# Mutating a nanobody against a Roadblock/LAMTOR2 protein

The target is a Roadblock/LAMTOR2 domain-containing protein from Candidatus Thorarchaeota, possibly a single domain: MVTYLHKSKIVNCGVDVKAQLNQRGLCMVISQEKLQGILSKLKSQEGVRGVVVTTLEGLPLSSDLDPETTENVAAIITSLVGKALDAVRELREGSLSFLTLDTTKGQINIAPEVNEGLILVVLKNNQ

The starting nanobody is: QVQLVESGGGLVQAGGSLRLSCAASGRTSSIWYMGWFRQAPGKERDIVAAISRRGRATYYADSVKGRFTISRDNAKNTVYLQMNSLKPEDTAVYYCNASVAVGDGGGSYFSWGQGTQVTVSS

Structure prediction before any mutation:
């Protein structure tokens, strides 16, 4: 089972064993290919205005938004996910898989990828 | 495009304190976060702490929680690592690091400082 210790490995250089020996100081090698596939699919959906990928701690790993907005989204959404994880645990409802916020501007779709130590955030406009 | 200059390393007795500084210059508006990694002889370079560009998010490795504090001075584009209650196992070369946005495609790259030695004697 992936622990949150593995999430610090991603911040540490995309730390799975395969990446560390080949890329000193580089993180995200294996996650980069998986992230690009996920990002490409998400960005192709109609109405998508931004995609942010962050660590569970709120450090941005990928974004097509400006740096200030990226930091705000990453920090705020990871805090929300932390509270949602606590709620699911305390209510004994298994594991959190997906979270959606419906707003007057559209939707914020949040996919925690716990085994990868990541949270994917998609901002969508109203149709 | 982003240059990082560390300072503040040195020799200290166990239980002592040091403060590391890292000044960033160049395209600093493209930085997503800055932090510190360390590498002891024969070991991998591991993250120690990180802070996002305005400090909204921080990270600490379990081995340093409660002893180390990362902070930033946005006016100086400088990040600090206050290291208290130092132990011999904290001995390493400490590298400042920044994650820098590429500007298209959503990607980033790491920029690194030259490293500063911290040695904790028992």
């Amino acid at each position: 089972m992936v622990t949150y210790l593995h999430k610090s490995k991603i911040v540490n250089c995309g730390v799975d064993v395969k990446a560390q020996l080949n890329q000193r100081g580089l993180c995200m090698v294996i996650s980069q290919e998986k992230l690009q596939g996920i990002l490409s699919k998400l960005k192709s959906q109609e109405g998508v205005r931004g995609v942010v990928v962050t660590t569970l701690e709120g450090l941005p790993l990928s974004s097509d938004l400006d740096p200030e907005t990226t930091e705000n989204v990453a920090a705020i959404i990871t805090s929300l996910v932390g509270k949602a994880l606590d709620a699911v645990r305390e209510l004994r409802e298994g594991s959190l898989s997906f979270l959606t916020l419906d707003t007057t501007k559209g939707q914020i779709n949040i996919a925690p990828e716990v085994n990868e130590g990541l949270i994917l955030v998609v901002l969508k406009n109203n149709q | 495009q982003v240059q990082l200059v560390e300072s503040g390393g040195g020799l200290v007795q166990a239980g002592g304190s040091l403060r590391l500084s890292c000044a960033a210059s160049g395209r600093t508006s493209s930085i997503w976060y800055m932090g510190w990694f360390r590498q002891a002889p024969g070991k991998e370079r591991d993250i120690v702490a990180a802070i996002s560009r305005r400090g909204r998010a921080t990270y600490y490795a379990d081995s340093v929680k409660g002893r180390f504090t990362i902070s930033r001075d946005n006016a100086k584009n400088t990040v600090y690592l206050q290291m208290n209650s130092l132990k011999p196992e904290d001995t390493a070369v400490y590298y400042c690091n920044a994650s820098v946005a590429v500007g298209d495609g959503g990607g980033s790259y790491f920029s690194w400082g030259q490293g500063t030695q911290v040695t904790v004697s028992s």

The site spans the target's E57–D64 loop and strand, the helix carrying P67, E68, E71 and N72, and another carrying Q32 and Q36. Numbering is sequential along each chain, without an antibody scheme. Every structure and outcome here is a prediction, with no measured affinity behind it.

## Step 1: Y33R + R54K + A57I + G105N

Nanobody Y33 packs against target L59 and P60, R54 forms a salt bridge with target E68, A57 meets target G58, and G105 grazes target Q36. Does this variant gain or lose predicted affinity?

Result: It loses heavily. Nanobody R33 hydrogen-bonds to the target backbone, but the E68 bridge disappears, as do bonds from nanobody S52 and G55 to target E71. Weakened anchoring may explain the loss.

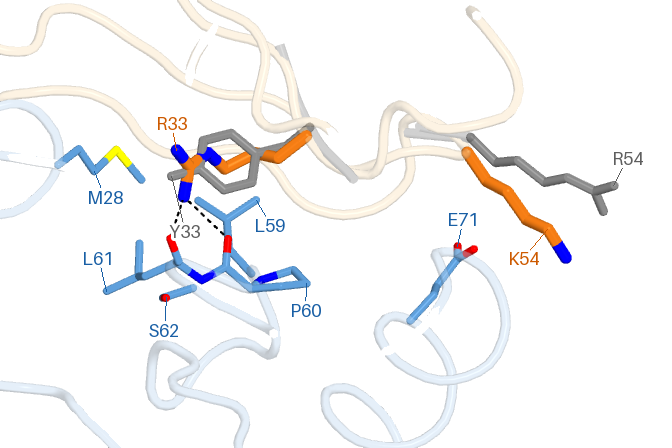
Y33R and R54K near target L59, P60 and E71, with the old nanobody overlaid on the new pose (old side chains gray, new orange, target blue). The close-ups each come from a single predicted structure, whose polar contacts are dashed; the description keeps to bonds found in a majority of the models.

## Step 2: S108T

Nanobody S108, in CDR3, brushes target L61. Is a colleague right to expect poorer binding with threonine?

Result: Yes, predicted binding weakens. Nanobody T108 hydrogen-bonds to target Q32, but the pose moves and nanobody R53 stops packing against target E71, perhaps outweighing the gain.

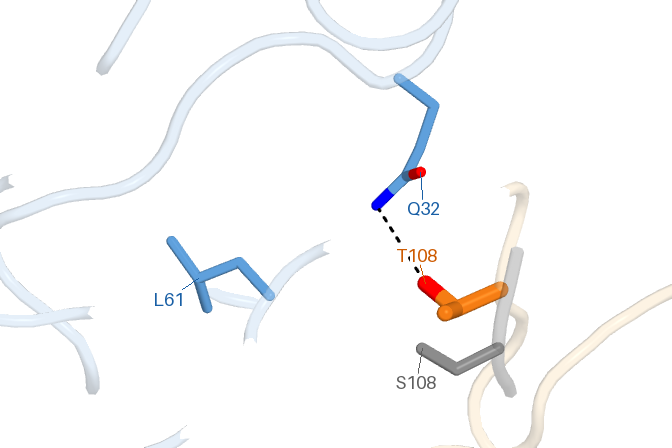
S108T near target Q32 and L61.

## Step 3: A50R + R56F + Y59Q + S99T

In CDR2, A50 grazes target L59, R56 bonds to target E71 and N72, and Y59 rests on target E57. Nanobody S99 has no steady partner. Do these mutations help or harm?

Result: They harm predicted binding greatly, leaving no reliable pose. Arginine at 50 may crowd target L59, but no single cause is established.

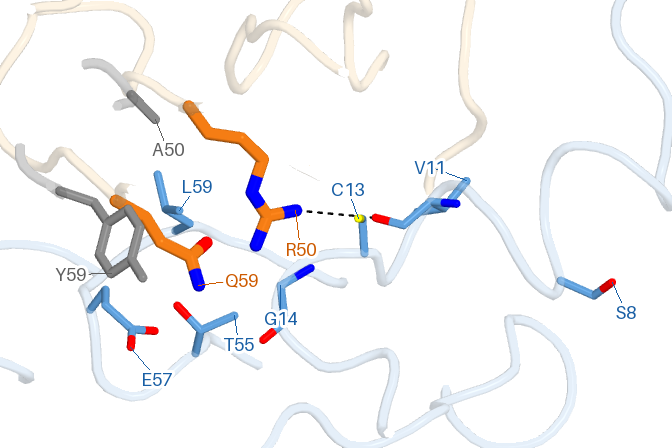
Y59Q and A50R near target E57 and L59.

## Step 4: R56L

Nanobody R56 packs against target E71 and I76 and hydrogen-bonds to target N72. Does leucine raise or lower predicted affinity?

Result: It raises it, giving the best design so far. Nanobody L56 keeps the backbone bond to target E71 and packs against target A75, while nanobody R54 gains a salt bridge to E71 and a bond to N72. Leucine probably suits this helix face and leaves the polar partners to R54.

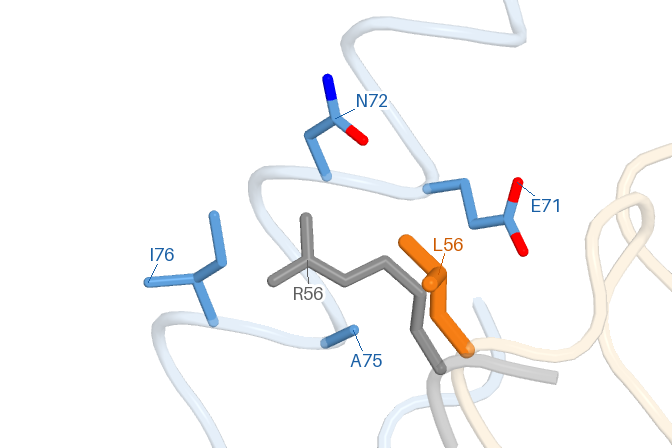
R56L near target E71, N72, A75 and I76.

## Step 5: W32L + Y33F + S52T + S99Y

In CDR1, W32 covers target P60–S63, P67 and T70, and Y33 meets target L59 and P60. Nanobody S52 bonds to target E71, and S99 grazes target P60. Is a colleague right to expect weaker binding?

Result: No, predicted binding strengthens, and all four mutations carry forward. Nanobody L32 retains only target P67, F33 keeps its partners, and T52 adds target L59. Nanobody Y99 packs against target L61 and bonds to its backbone and to target Q32, plausibly compensating for the lost tryptophan.

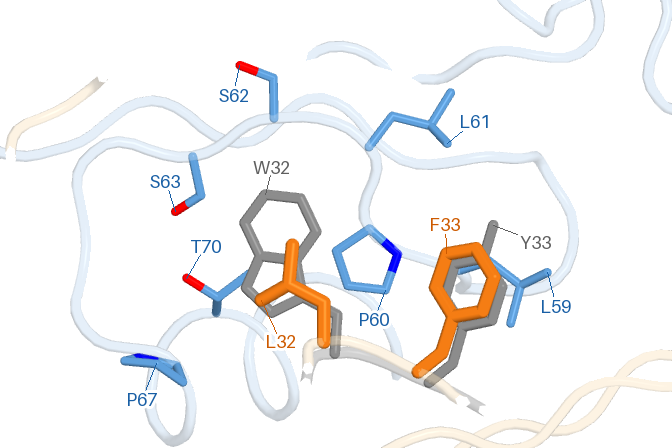
W32L and Y33F near target L59–S63, P67 and T70.

## Step 6: F33Y

Nanobody F33 lies against target L59 and P60. Does restoring the hydroxyl help or harm?

Result: It harms predicted binding sharply. Tyrosine keeps both partners, but the pose shifts and nanobody S108 loses a backbone bond to target Q32. The hydroxyl may fit this nonpolar patch poorly, suggesting that Y33F contributed to the previous gain.

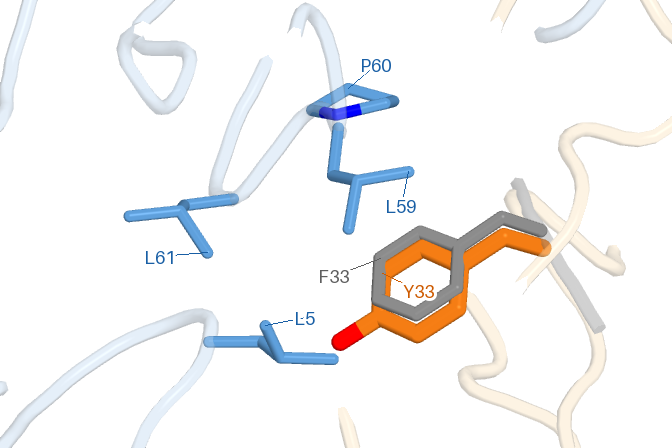
F33Y near target L59, P60 and L61.

## Step 7: V102T + D104P + G105A + S108T

In CDR3, V102 and D104 lack steady partners, G105 brushes target Q36, and S108 bonds through its backbone to target Q32. Is predicted affinity gained or lost?

Result: It is gained, and this becomes the best design so far. Nanobody T108 hydrogen-bonds to target Q32, and G106 regains a backbone bond to target S62. Proline and alanine may stiffen the loop. S108T alone was unfavorable earlier, so its effect may depend on context.

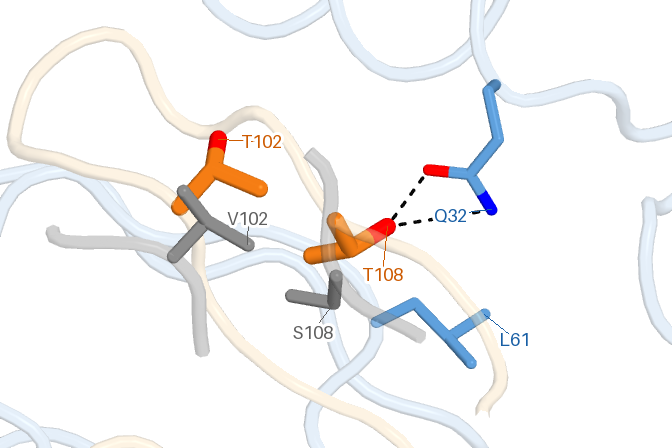
S108T and V102T, with target Q32 and L61.

## Step 8: T52D

Nanobody T52, in CDR2, packs against and hydrogen-bonds to target E71. A colleague expects aspartate to bind more poorly. Do the predictions agree?

Result: Yes, by a wide margin, and no dependable pose emerges. Aspartate probably repels the glutamate, to which serine and threonine can both donate a hydrogen bond.

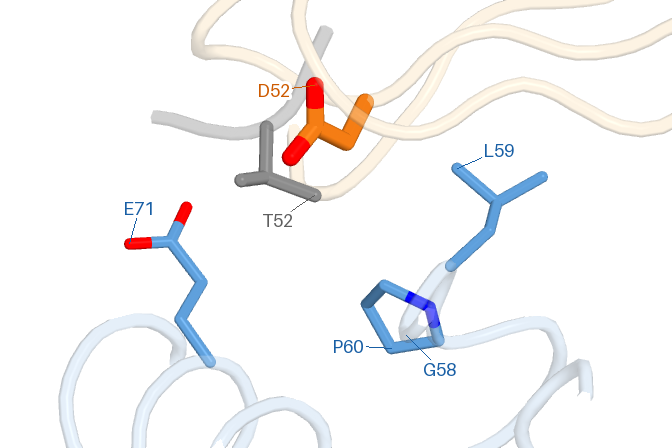
T52D near target L59 and E71.

## Step 9: S29I + F33V + L56D + T108P

Nanobody S29 grazes target P67, F33 meets target L59, L56 lies on target E71, N72 and A75, and T108 bonds to target Q32. Do these mutations help or harm?

Result: They harm predicted binding severely, and the pose is uncertain. Possible causes include reduced packing at 33, another acid beside target E71, and proline's inability to donate a hydrogen bond.

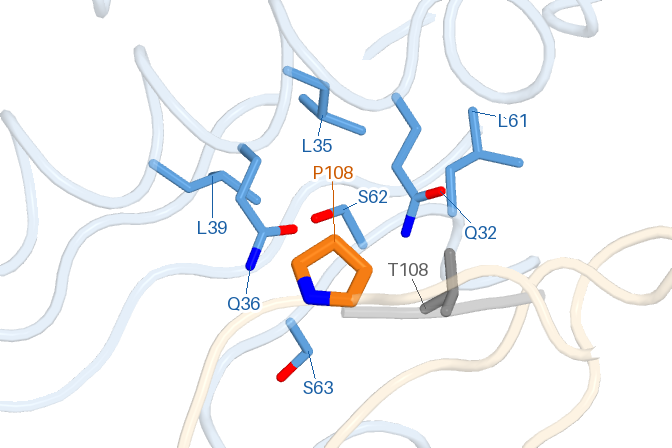
T108P near target Q32, Q36 and L61.

## Step 10: R53Y + R54K + G103L + P104Y

Nanobody R53 rests on target P67, and R54 engages target E68, E71 and N72. Nanobody G103 and P104 skim the area around target S63. Does predicted affinity rise or fall?

Result: It falls. Nanobody Y53 trades P67 packing for a backbone bond to target E71. Nanobody K54 keeps the E68 salt bridge but loses the E71 one, perhaps because lysine spans the two acids less well.

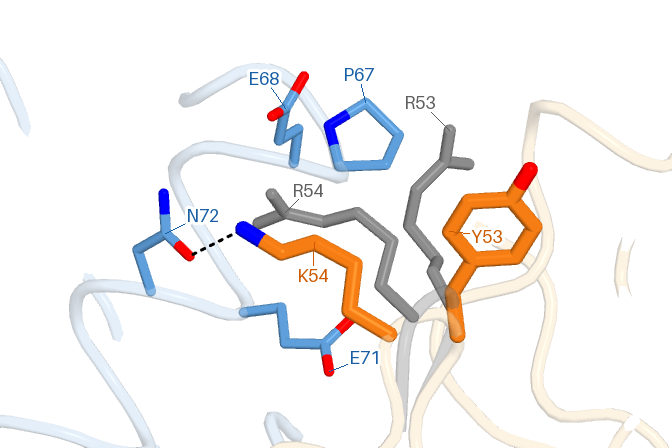
R54K and R53Y near target P67, E68, E71 and N72.

## Step 11: L32R + L56F + A105G + F110N

Nanobody L32 packs against target P67, L56 against target E71, N72 and A75, and F110 against target G14, while A105 brushes target Q36 and L39. Should we expect poorer binding, as a colleague does?

Result: Yes, predicted binding is far poorer, with no trustworthy pose. Polar replacements at 32 and 110 may spoil packing, and phenylalanine may be too bulky at 56.

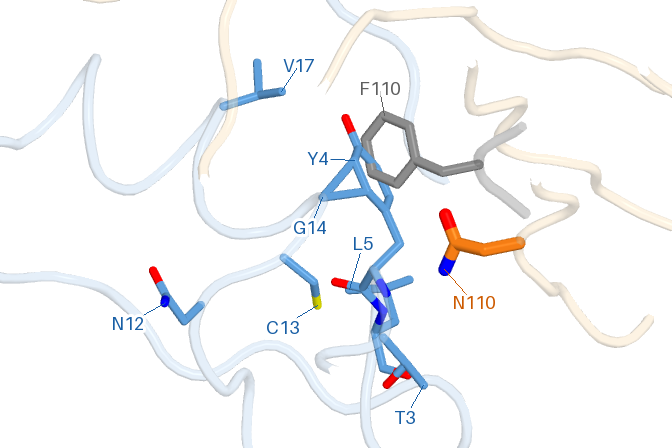
F110N near target N12, C13 and G14.

## Step 12: S30G + G103A + G106N + T108N

Nanobody S30 and G103 graze target P67 and S63, respectively. Nanobody G106 bonds to target S62, and T108 to target Q32. Do these mutations help or harm predicted binding?

Result: Neither, really, and they are not kept. The S62 bond goes, but nanobody N108 bonds to target Q32 and the L61 backbone, and R53 gains a backbone bond to target E71. These changes may offset one another.

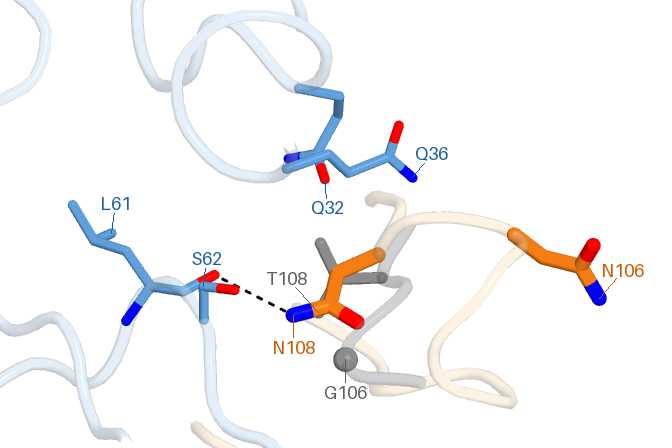
T108N and G106N near target Q32, L61 and S62, with the old nanobody overlaid on the new pose.

## Step 13: R53Q

Nanobody R53, in CDR2, leans on target P67. Does glutamine gain or lose predicted affinity?

Result: Neither, so arginine stays. Nanobody Q53 exchanges that packing for a backbone bond to target E71, suggesting that positive charge is dispensable here.

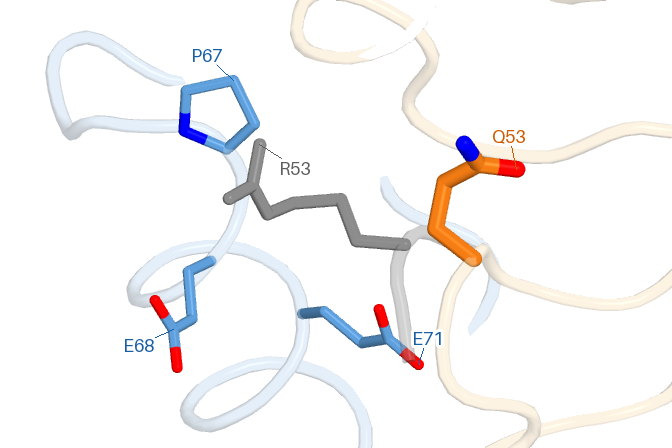
R53Q near target P67, E68 and E71.

## Step 14: L32A + F33P + R54Y + Y99F

Nanobody L32 and F33 cover target P67 and L59, R54 bridges target E68 and E71, and Y99 bonds to target Q32 and L61. Is a colleague's forecast of weaker binding borne out?

Result: Yes, predicted binding is much weaker, and no convincing pose remains. Removing nonpolar bulk, a charge and a hydroxyl together probably undermines several anchors.

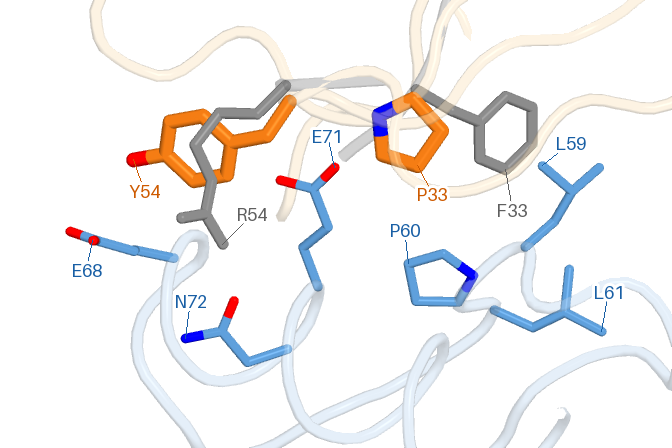
R54Y and F33P near target L59, E68 and E71, with the variant overlaid on the earlier design's pose.

## Step 15: F33Y

With CDR3 remodelled, nanobody F33 packs against target L59. Does tyrosine help or harm in this setting?

Result: It harms predicted binding, less severely than before. The L59 contact persists and nanobody L32 adds target T70, so the contacts do not explain the loss.

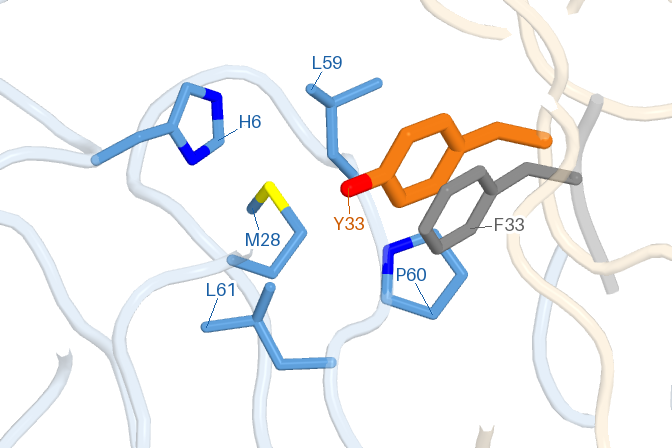
F33Y near target L59, P60 and L61.

## What this target wants

The best design overall, from step 7, carries W32L + Y33F + S52T + R56L + S99Y + V102T + D104P + G105A + S108T. It has a confidently modelled interface and far better predicted binding than the start.

Its sequence is: QVQLVESGGGLVQAGGSLRLSCAASGRTSSILFMGWFRQAPGKERDIVAAITRRGLATYYADSVKGRFTISRDNAKNTVYLQMNSLKPEDTAVYYCNAYVATGPAGGTYFSWGQGTQVTVSS

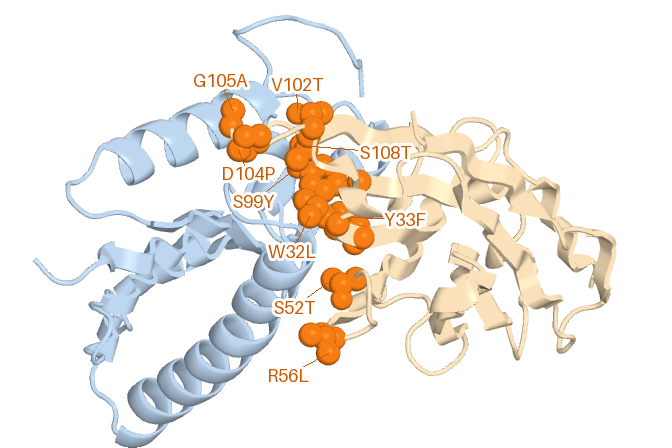
The final complex, with the target pale blue, the nanobody pale orange and the mutated side chains as orange spheres.

The predictions favor a CDR2 fitted around target E71: a small hydroxyl side chain at 52, arginine at 54 reaching both E68 and E71, and leucine at 56 against target A75. They also favor phenylalanine at nanobody 33 over target L59. In CDR3, Y99 and a polar residue at 108 engage target Q32, although neither is shown to help alone. Nanobody position 53 tolerates glutamine.

The clearest things to avoid, by these predictions, are aspartate at nanobody 52 and tyrosine at 33. Replacing R54 or putting phenylalanine at 56 also fares poorly, but only ever alongside other mutations.